The target is Activator of Hsp90 ATPase homologue 1/2-like C-terminal domain-containing protein, from Aurantimonadaceae.

Target sequence: MTPEGSPDLNAEGALVLTRDVRRPREHVWRCLTQPECFKVWWRENLDFEPKLGGRFVEPWIDPSGRERTTRAEVTAFHPPEGFVMVWADEDWEFDTVVSVTLAPIDTGTRVTIEHQGWEKAAEPDRATYLLNHHAGWDRHLGNLAAFAEDLAHDDGSTSGDGDGR

Starting minibinder: RASETELELMAELVKAHAEEFQAFFDENGIDTDVPIEDADEDDLAEALEDIQDSDAFKALLQYIAETHGGYSGFGFDPEYYL

The two are predicted to dock like this:
Amino acid sequence: MTPEGSPDLNAEGALVLTRDVRRPREHVWRCLTQPECFKVWWRENLDFEPKLGGRFVEPWIDPSGRERTTRAEVTAFHPPEGFVMVWADEDWEFDTVVSVTLAPIDTGTRVTIEHQGWEKAAEPDRATYLLNHHAGWDRHLGNLAAFAEDLAHDDGSTSGDGDGR
Amino acid sequence: RASETELELMAELVKAHAEEFQAFFDENGIDTDVPIEDADEDDLAEALEDIQDSDAFKALLQYIAETHGGYSGFGFDPEYYL
Repeated sequence: MTPEGSPDLNAEGALVLTRDVRRPREHVWRCLTQPECFKVWWRENLDFEPKLGGRFVEPWIDPSGRERTTRAEVTAFHPPEGFVMVWADEDWEFDTVVSVTLAPIDTGTRVTIEHQGWEKAAEPDRATYLLNHHAGWDRHLGNLAAFAEDLAHDDGSTSGDGDGR
Repeated sequence: RASETELELMAELVKAHAEEFQAFFDENGIDTDVPIEDADEDDLAEALEDIQDSDAFKALLQYIAETHGGYSGFGFDPEYYL
């Protein structure tokens, strides 16, 4: 078992990335699941239905200028604790599993992304997929944290009304 | 800067496409003790870490993004490091 906070790729070849967000779990959950939120910090053209059986559809442009699509389907959905998706780019011959978990911690919320199934990817493509998804998840987690910690994006229930924050 | 995990994944990518990256390394003066195809991935990751502040490493980031990256919302983005 790989220790927590160690390499972001565990012994089974899954990506495991963690980000601590200095906001309550219910606020972070809203940032993940509300379109007025995720269309800002993820991207405007993301189509995500946060419910069991919901779809996740992200069109993107690859380095050659071709239009591509990433698709996922929500296979578990447990507000405000997390959800699971089956995830694949349009031309993959395999699928993967993304698990998103929110845990309350003393200073806010720990968000964990676990993305597994890369053993199904053919060599040499697996290295490319792993690097790209590590970089992408790292960037998205940073953007989520920045969005969630910005007081302009509060729902009004956690506004600093005397605590100075 | 690339994290330790990203350096290890870059080394894996480089090794998986050894002939391609050997040409790139030769052209950009990135020296390894042995050819990429014969190199241990851990040694490659260490070599990449050693050059992180160099123009050659910046060129490698750009090359990976252009030839192996996804971007426009997800994937490897060299601007994160530049």

All structures and outcomes are computed predictions, with nothing measured in a laboratory.

Trial 1 puts arginine in place of binder Tyr71, and predicted binding is up. The loop tyrosine only grazes target Trp60, whereas arginine lies against that ring, forms salt bridges with target Glu58 and Asp89, and hydrogen-bonds to target Thr70. A long, positively charged side chain appears to suit this acidic and aromatic patch. The variant becomes the reference, the design on which further substitutions are made and judged.

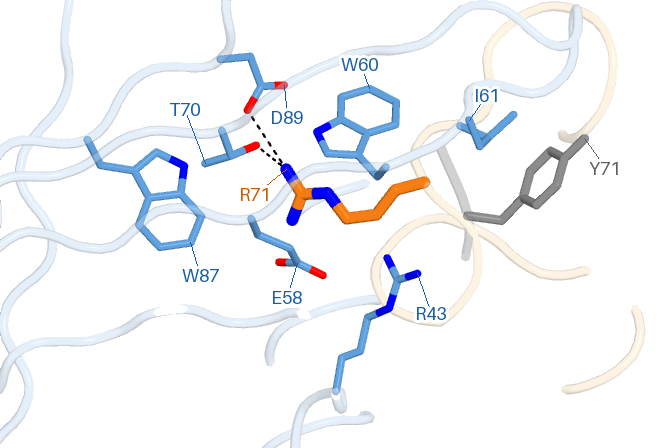
Arginine (orange) in place of binder Tyr71 (gray), with target residues in blue, including Glu58, Trp60, Thr70 and Asp89. The close-ups each come from a single predicted structure, whose polar contacts are dashed; the description keeps to bonds found in a majority of the models.

In trial 2, threonine in place of binder Glu6 and leucine in place of Glu8 greatly boost predicted binding. In helix 1, Glu6 rests on target His134 but lies near the like-charged target Asp138; threonine is neutral and makes only light contact. Leucine gives up the hydrogen bond from Glu8 to target Ser6, and binder Glu12 loses a salt bridge to target Arg126. Since contacts are lost, relief of charge repulsion is a plausible explanation, although neither substitution is tested alone. Both are carried forward.

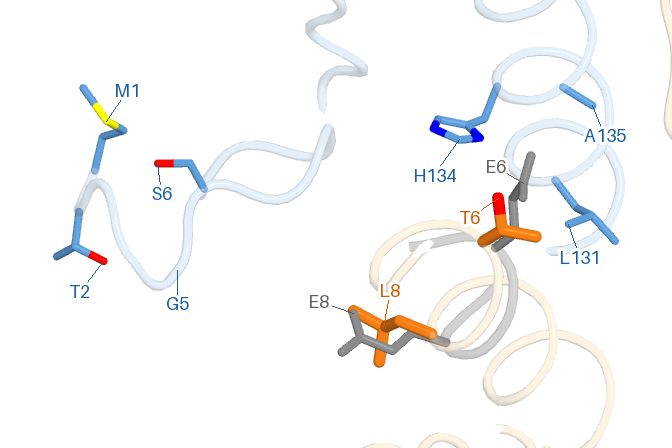
Threonine and leucine in place of binder Glu6 and Glu8, with target Ser6, Leu131 and His134.

With leucine in place of binder Ala65 and serine in place of Phe74 in trial 3, the modelled association seems to deteriorate. Position 65, in helix 4, skims target Pro63 either way. The loop residue Phe74 nestles among target Trp42, His133, Gly136, Trp137 and His140, while serine instead hydrogen-bonds to target Arg43 and Glu58. These bonds may not repay the lost packing, though the leucine could also contribute. The reference stands.

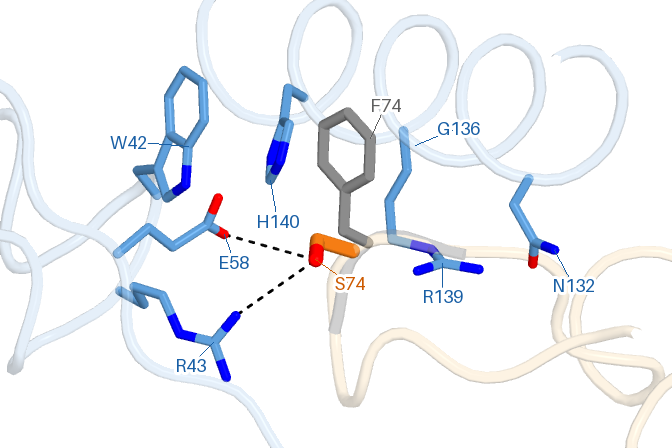
Serine in place of binder Phe74, with target Trp42, Arg43, Glu58 and His140.

For trial 4, tyrosine in place of binder Arg71 and phenylalanine in place of Tyr81, the prediction is that binding is down. Loop position 81 stays at the edge of target Ala135. Tyrosine at 71 forfeits the salt bridge to target Glu58, the hydrogen bond to Thr70 and close contact with Trp60, which probably explains the decline, as it reverses trial 1. Neither substitution is kept.

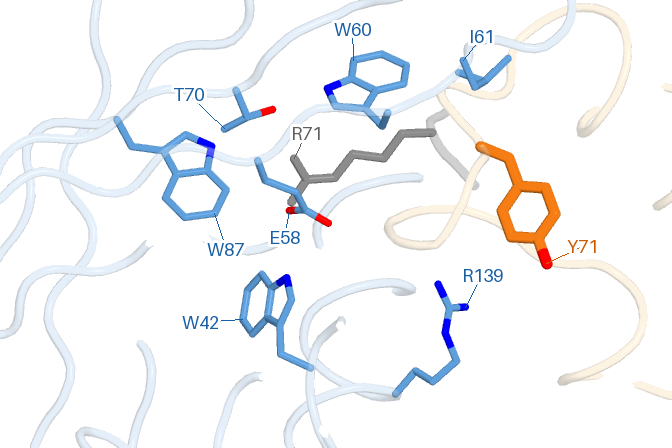
Tyrosine in place of binder Arg71, with target Glu58, Trp60 and Thr70.

In trial 5, the effect of methionine in place of binder Glu12 and glutamine in place of Tyr80 is to raise predicted binding. In helix 1, a scarcely engaged glutamate gives way to a hydrophobic side chain that reaches target Leu9. In the loop, Tyr80 simply leans on target Arg139; glutamine also hydrogen-bonds to it, and both contacts target Ala135 and bonds to its backbone. Either gain could be responsible, and both substitutions enter the reference.

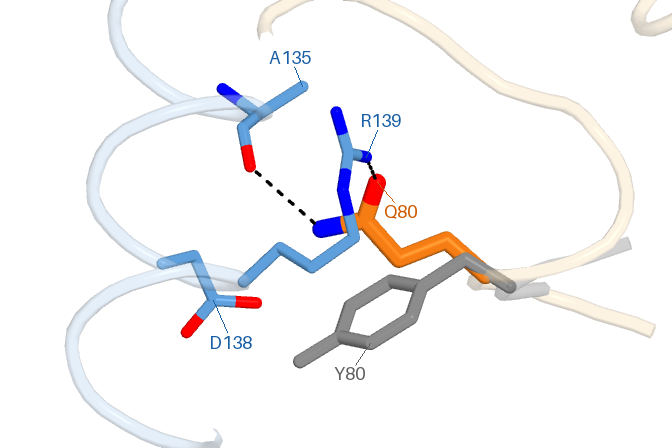
Glutamine in place of binder Tyr80, with target Ala135, Asp138 and Arg139.

With serine in place of binder Asp77 in trial 6, the computed association seems to hold. Both residues only brush target Arg139, suggesting that the negative charge at this loop position contributes little. The reference keeps aspartate.

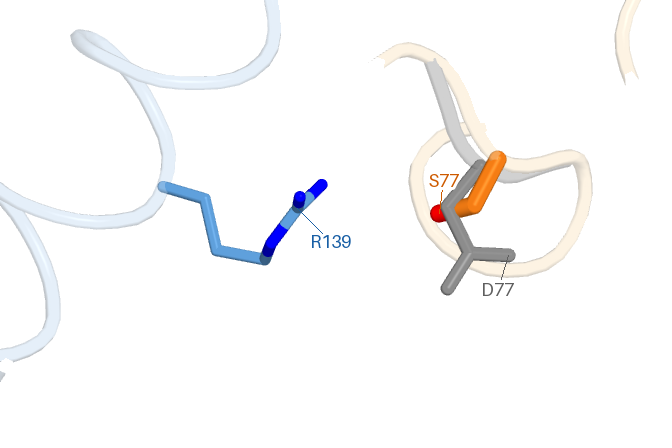
Serine in place of binder Asp77, with target Arg139.

Trial 7 combines glutamine in place of binder Phe74 with asparagine in place of Asp77, and predicted binding is essentially flat. Glutamine gives up the ring's packing but lies against target Arg43, with a backbone hydrogen bond to target Arg139. Position 77 remains peripheral, and binder Arg71 gains a salt bridge to target Asp89. The new contacts may compensate, so a ring at 74 does not appear indispensable. The reference is unchanged.

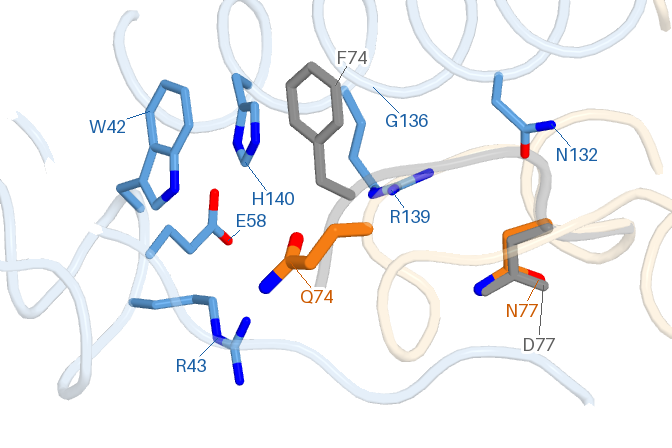
Glutamine and asparagine in place of binder Phe74 and Asp77, with target Trp42, Arg43 and Arg139.

In trial 8, histidine in place of binder Phe74 and tyrosine in place of Gln80 reduce predicted binding. The more polar histidine loses phenylalanine's packing and finds only glancing contacts in return. Tyrosine still meets target Arg139 but lacks glutamine's hydrogen bonds to it and to target Ala135. Either loss may matter, and the pair is dropped.

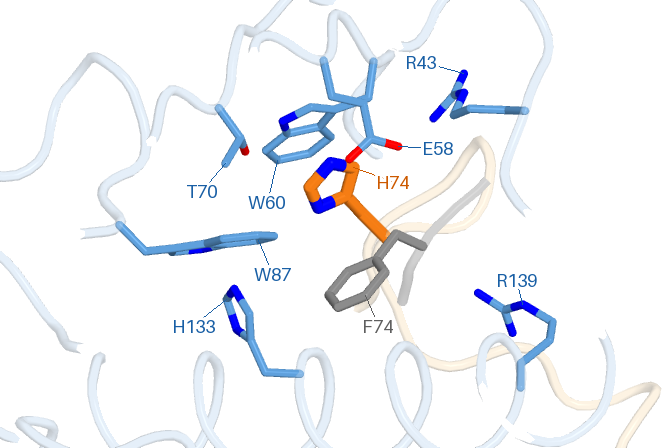
Histidine in place of binder Phe74, with target Arg43, Glu58, His133 and Arg139.

With glutamine in place of binder His68 and tyrosine in place of Gly70 in trial 9, the modelled association appears steady. Position 68, in helix 4, keeps its backbone hydrogen bond to target Asn132 and adds a bond to target Thr128. Where the loop glycine hardly engages, tyrosine fits against target Trp60, Tyr129, Asn132 and His133. The contacts do not explain why these additions bring no benefit, and neither substitution is retained.

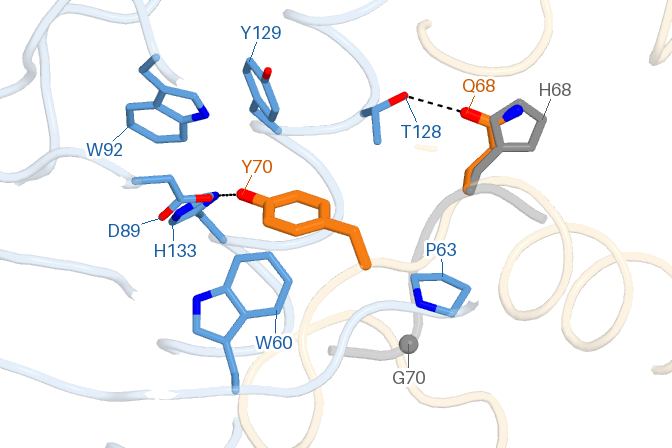
Glutamine and tyrosine in place of binder His68 and Gly70, with the old binder overlaid on the new pose, beside target Trp60, Thr128, Tyr129 and His133.

For trial 10, lysine in place of binder His17 and alanine in place of Arg71, computed binding is down. Loop position 17 keeps its contact with target Pro124. Alanine cannot reproduce arginine's polar bonds to target Glu58 and Thr70, and neighbouring binder Ser72 loses its hydrogen bonds to target Arg43 and Ile61. Removing arginine is thus the likelier cause, and the reference stands.

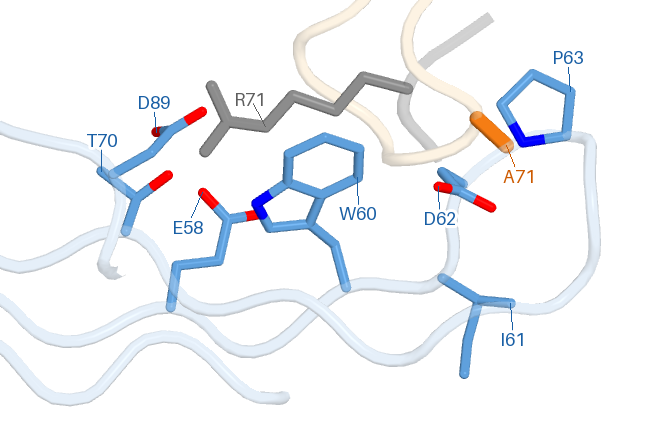
Alanine in place of binder Arg71, with target Glu58, Trp60, Ile61 and Thr70.

In trial 11, the effect of tryptophan in place of binder Leu13 and leucine in place of Tyr81 is to reduce predicted binding sharply. In helix 1, tryptophan preserves packing against target Ala127 and Thr128, hydrogen-bonds to the latter and reaches target Leu131. Position 81 loses its faint contact with target Ala135, and binder Ser72 again loses its hydrogen bonds. The bulky ring may shift how the binder sits, but local contacts alone do not explain so large a decline. Both substitutions are discarded.

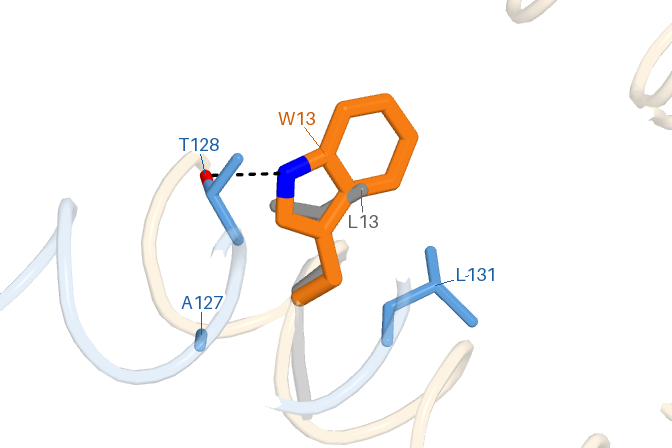
Tryptophan in place of binder Leu13, with target Ala127, Thr128 and Leu131.

With asparagine in place of binder Leu13 and phenylalanine in place of Ala16 in trial 12, the modelled association seems to deteriorate severely. In the reference, Leu13 meets target Ala127 and Thr128, and Ala16 meets target Pro124. The variant cannot be placed reliably, so its contacts are unknown. Polarity at 13 or crowding at 16 might disrupt this helix face, and neither substitution is kept.

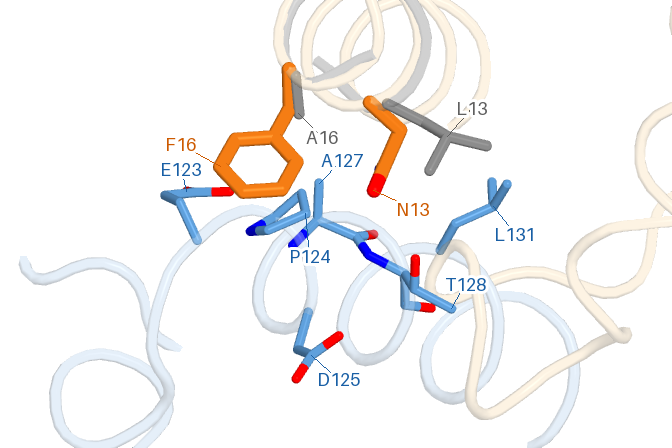
Asparagine and phenylalanine in place of binder Leu13 and Ala16, with the variant overlaid on the reference pose, beside target Pro124, Ala127 and Thr128.

Trial 13 puts histidine in place of binder Ile64, and predicted binding is about level. In helix 4, isoleucine scarcely reaches target Leu131, whereas histidine rests on it and hydrogen-bonds to target Asn132. Meanwhile, binder Arg71 leaves target Glu58 and Trp60 for a salt bridge with target Asp125. Gains and losses may cancel, and the reference keeps isoleucine.

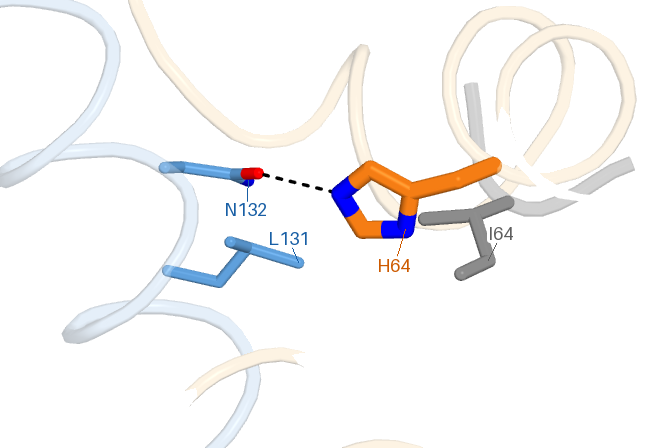
Histidine in place of binder Ile64, with target Leu131 and Asn132.

In trial 14, phenylalanine in place of binder Leu9 and tryptophan in place of Phe76 lower predicted binding. In helix 1, position 9 adds target Leu9 and Leu15 to its contacts with target Leu130, Leu131 and His134, while loop position 76 loses target Ala135. Binder Thr5 and Gln80 lose hydrogen bonds to the target backbone, and binder Met10 leaves target Leu131, suggesting that the extra bulk displaces neighbours. The pair is not adopted.

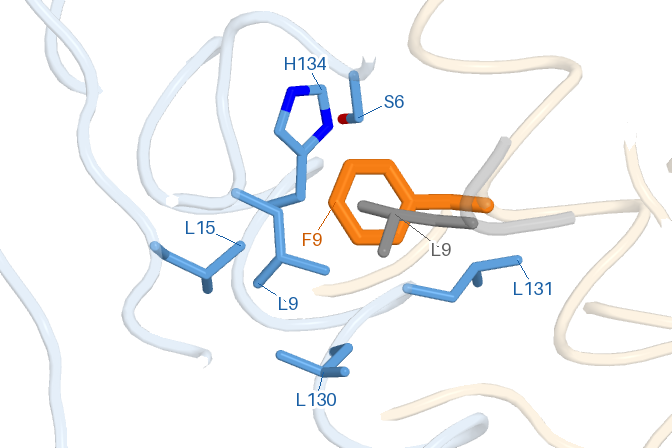
Phenylalanine in place of binder Leu9, with target Leu9, Leu15, Leu130, Leu131 and His134.

With lysine in place of both binder Thr5 and Gln80 in trial 15, the computed association seems to weaken. In helix 1, Lys5 still contacts target Asp8 and His134 but lacks threonine's hydrogen bond to the Asp8 backbone. Lys80 trades hydrogen bonds with target Ala135 and Arg139 for a salt bridge to target Asp138. Charge pairing may not make up for the lost bonds, and the reference stands.

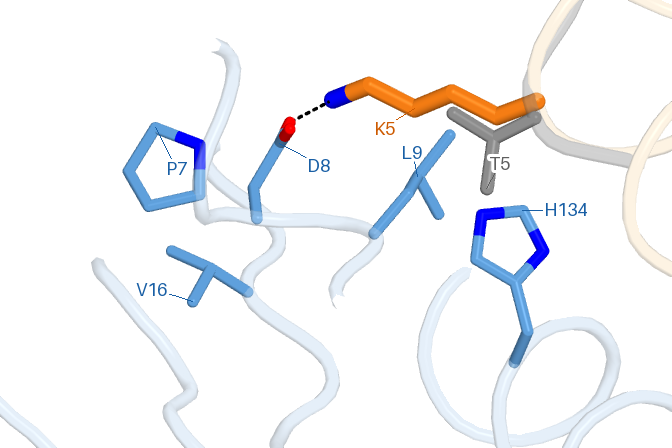
Lysine in place of binder Thr5, with target Pro7, Asp8, Leu9 and His134.

The best design overall is that of trial 5, carrying Thr6, Leu8, Met12, Arg71 and Gln80. Its interface is modelled with confidence, and its predicted binding is far better than at the start.

Final sequence: RASETTLLLMAMLVKAHAEEFQAFFDENGIDTDVPIEDADEDDLAEALEDIQDSDAFKALLQYIAETHGGRSGFGFDPEQYL

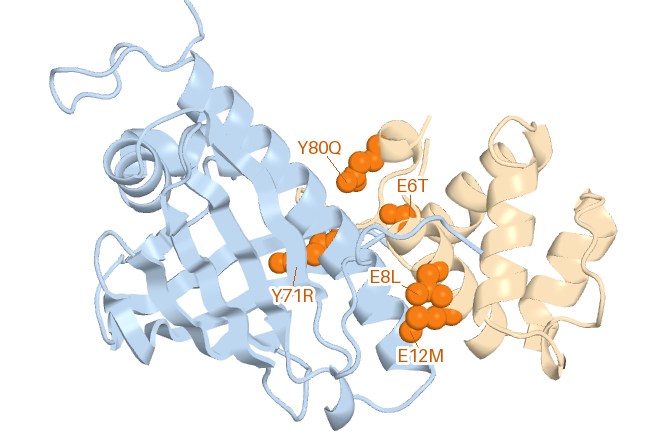
The final complex, with the target pale blue, the binder pale orange and side chains that differ from the start as orange spheres.

The predictions favor a binder that engages this target through helix 1 and the C-terminal loop. On the helix, they favor moderately sized hydrophobic residues at binder positions 9, 10, 12 and 13, facing target Leu9 and the surface from Ala127 to His134, flanked by a hydrogen-bonding threonine at 5 and a small residue at 16. In the loop, they favor arginine at 71 for target Glu58 and Trp60, glutamine at 80 for target Ala135 and Arg139, and phenylalanine at 74 and 76, although glutamine appears tolerated at 74. They disfavor acidic residues at binder 6 and 8, notably near target Asp138, added bulk at 9, 13, 16 or 76, and serine or histidine at 74. Of these preferences, only arginine at 71 is tested alone; the rest are inferred from contacts and paired substitutions.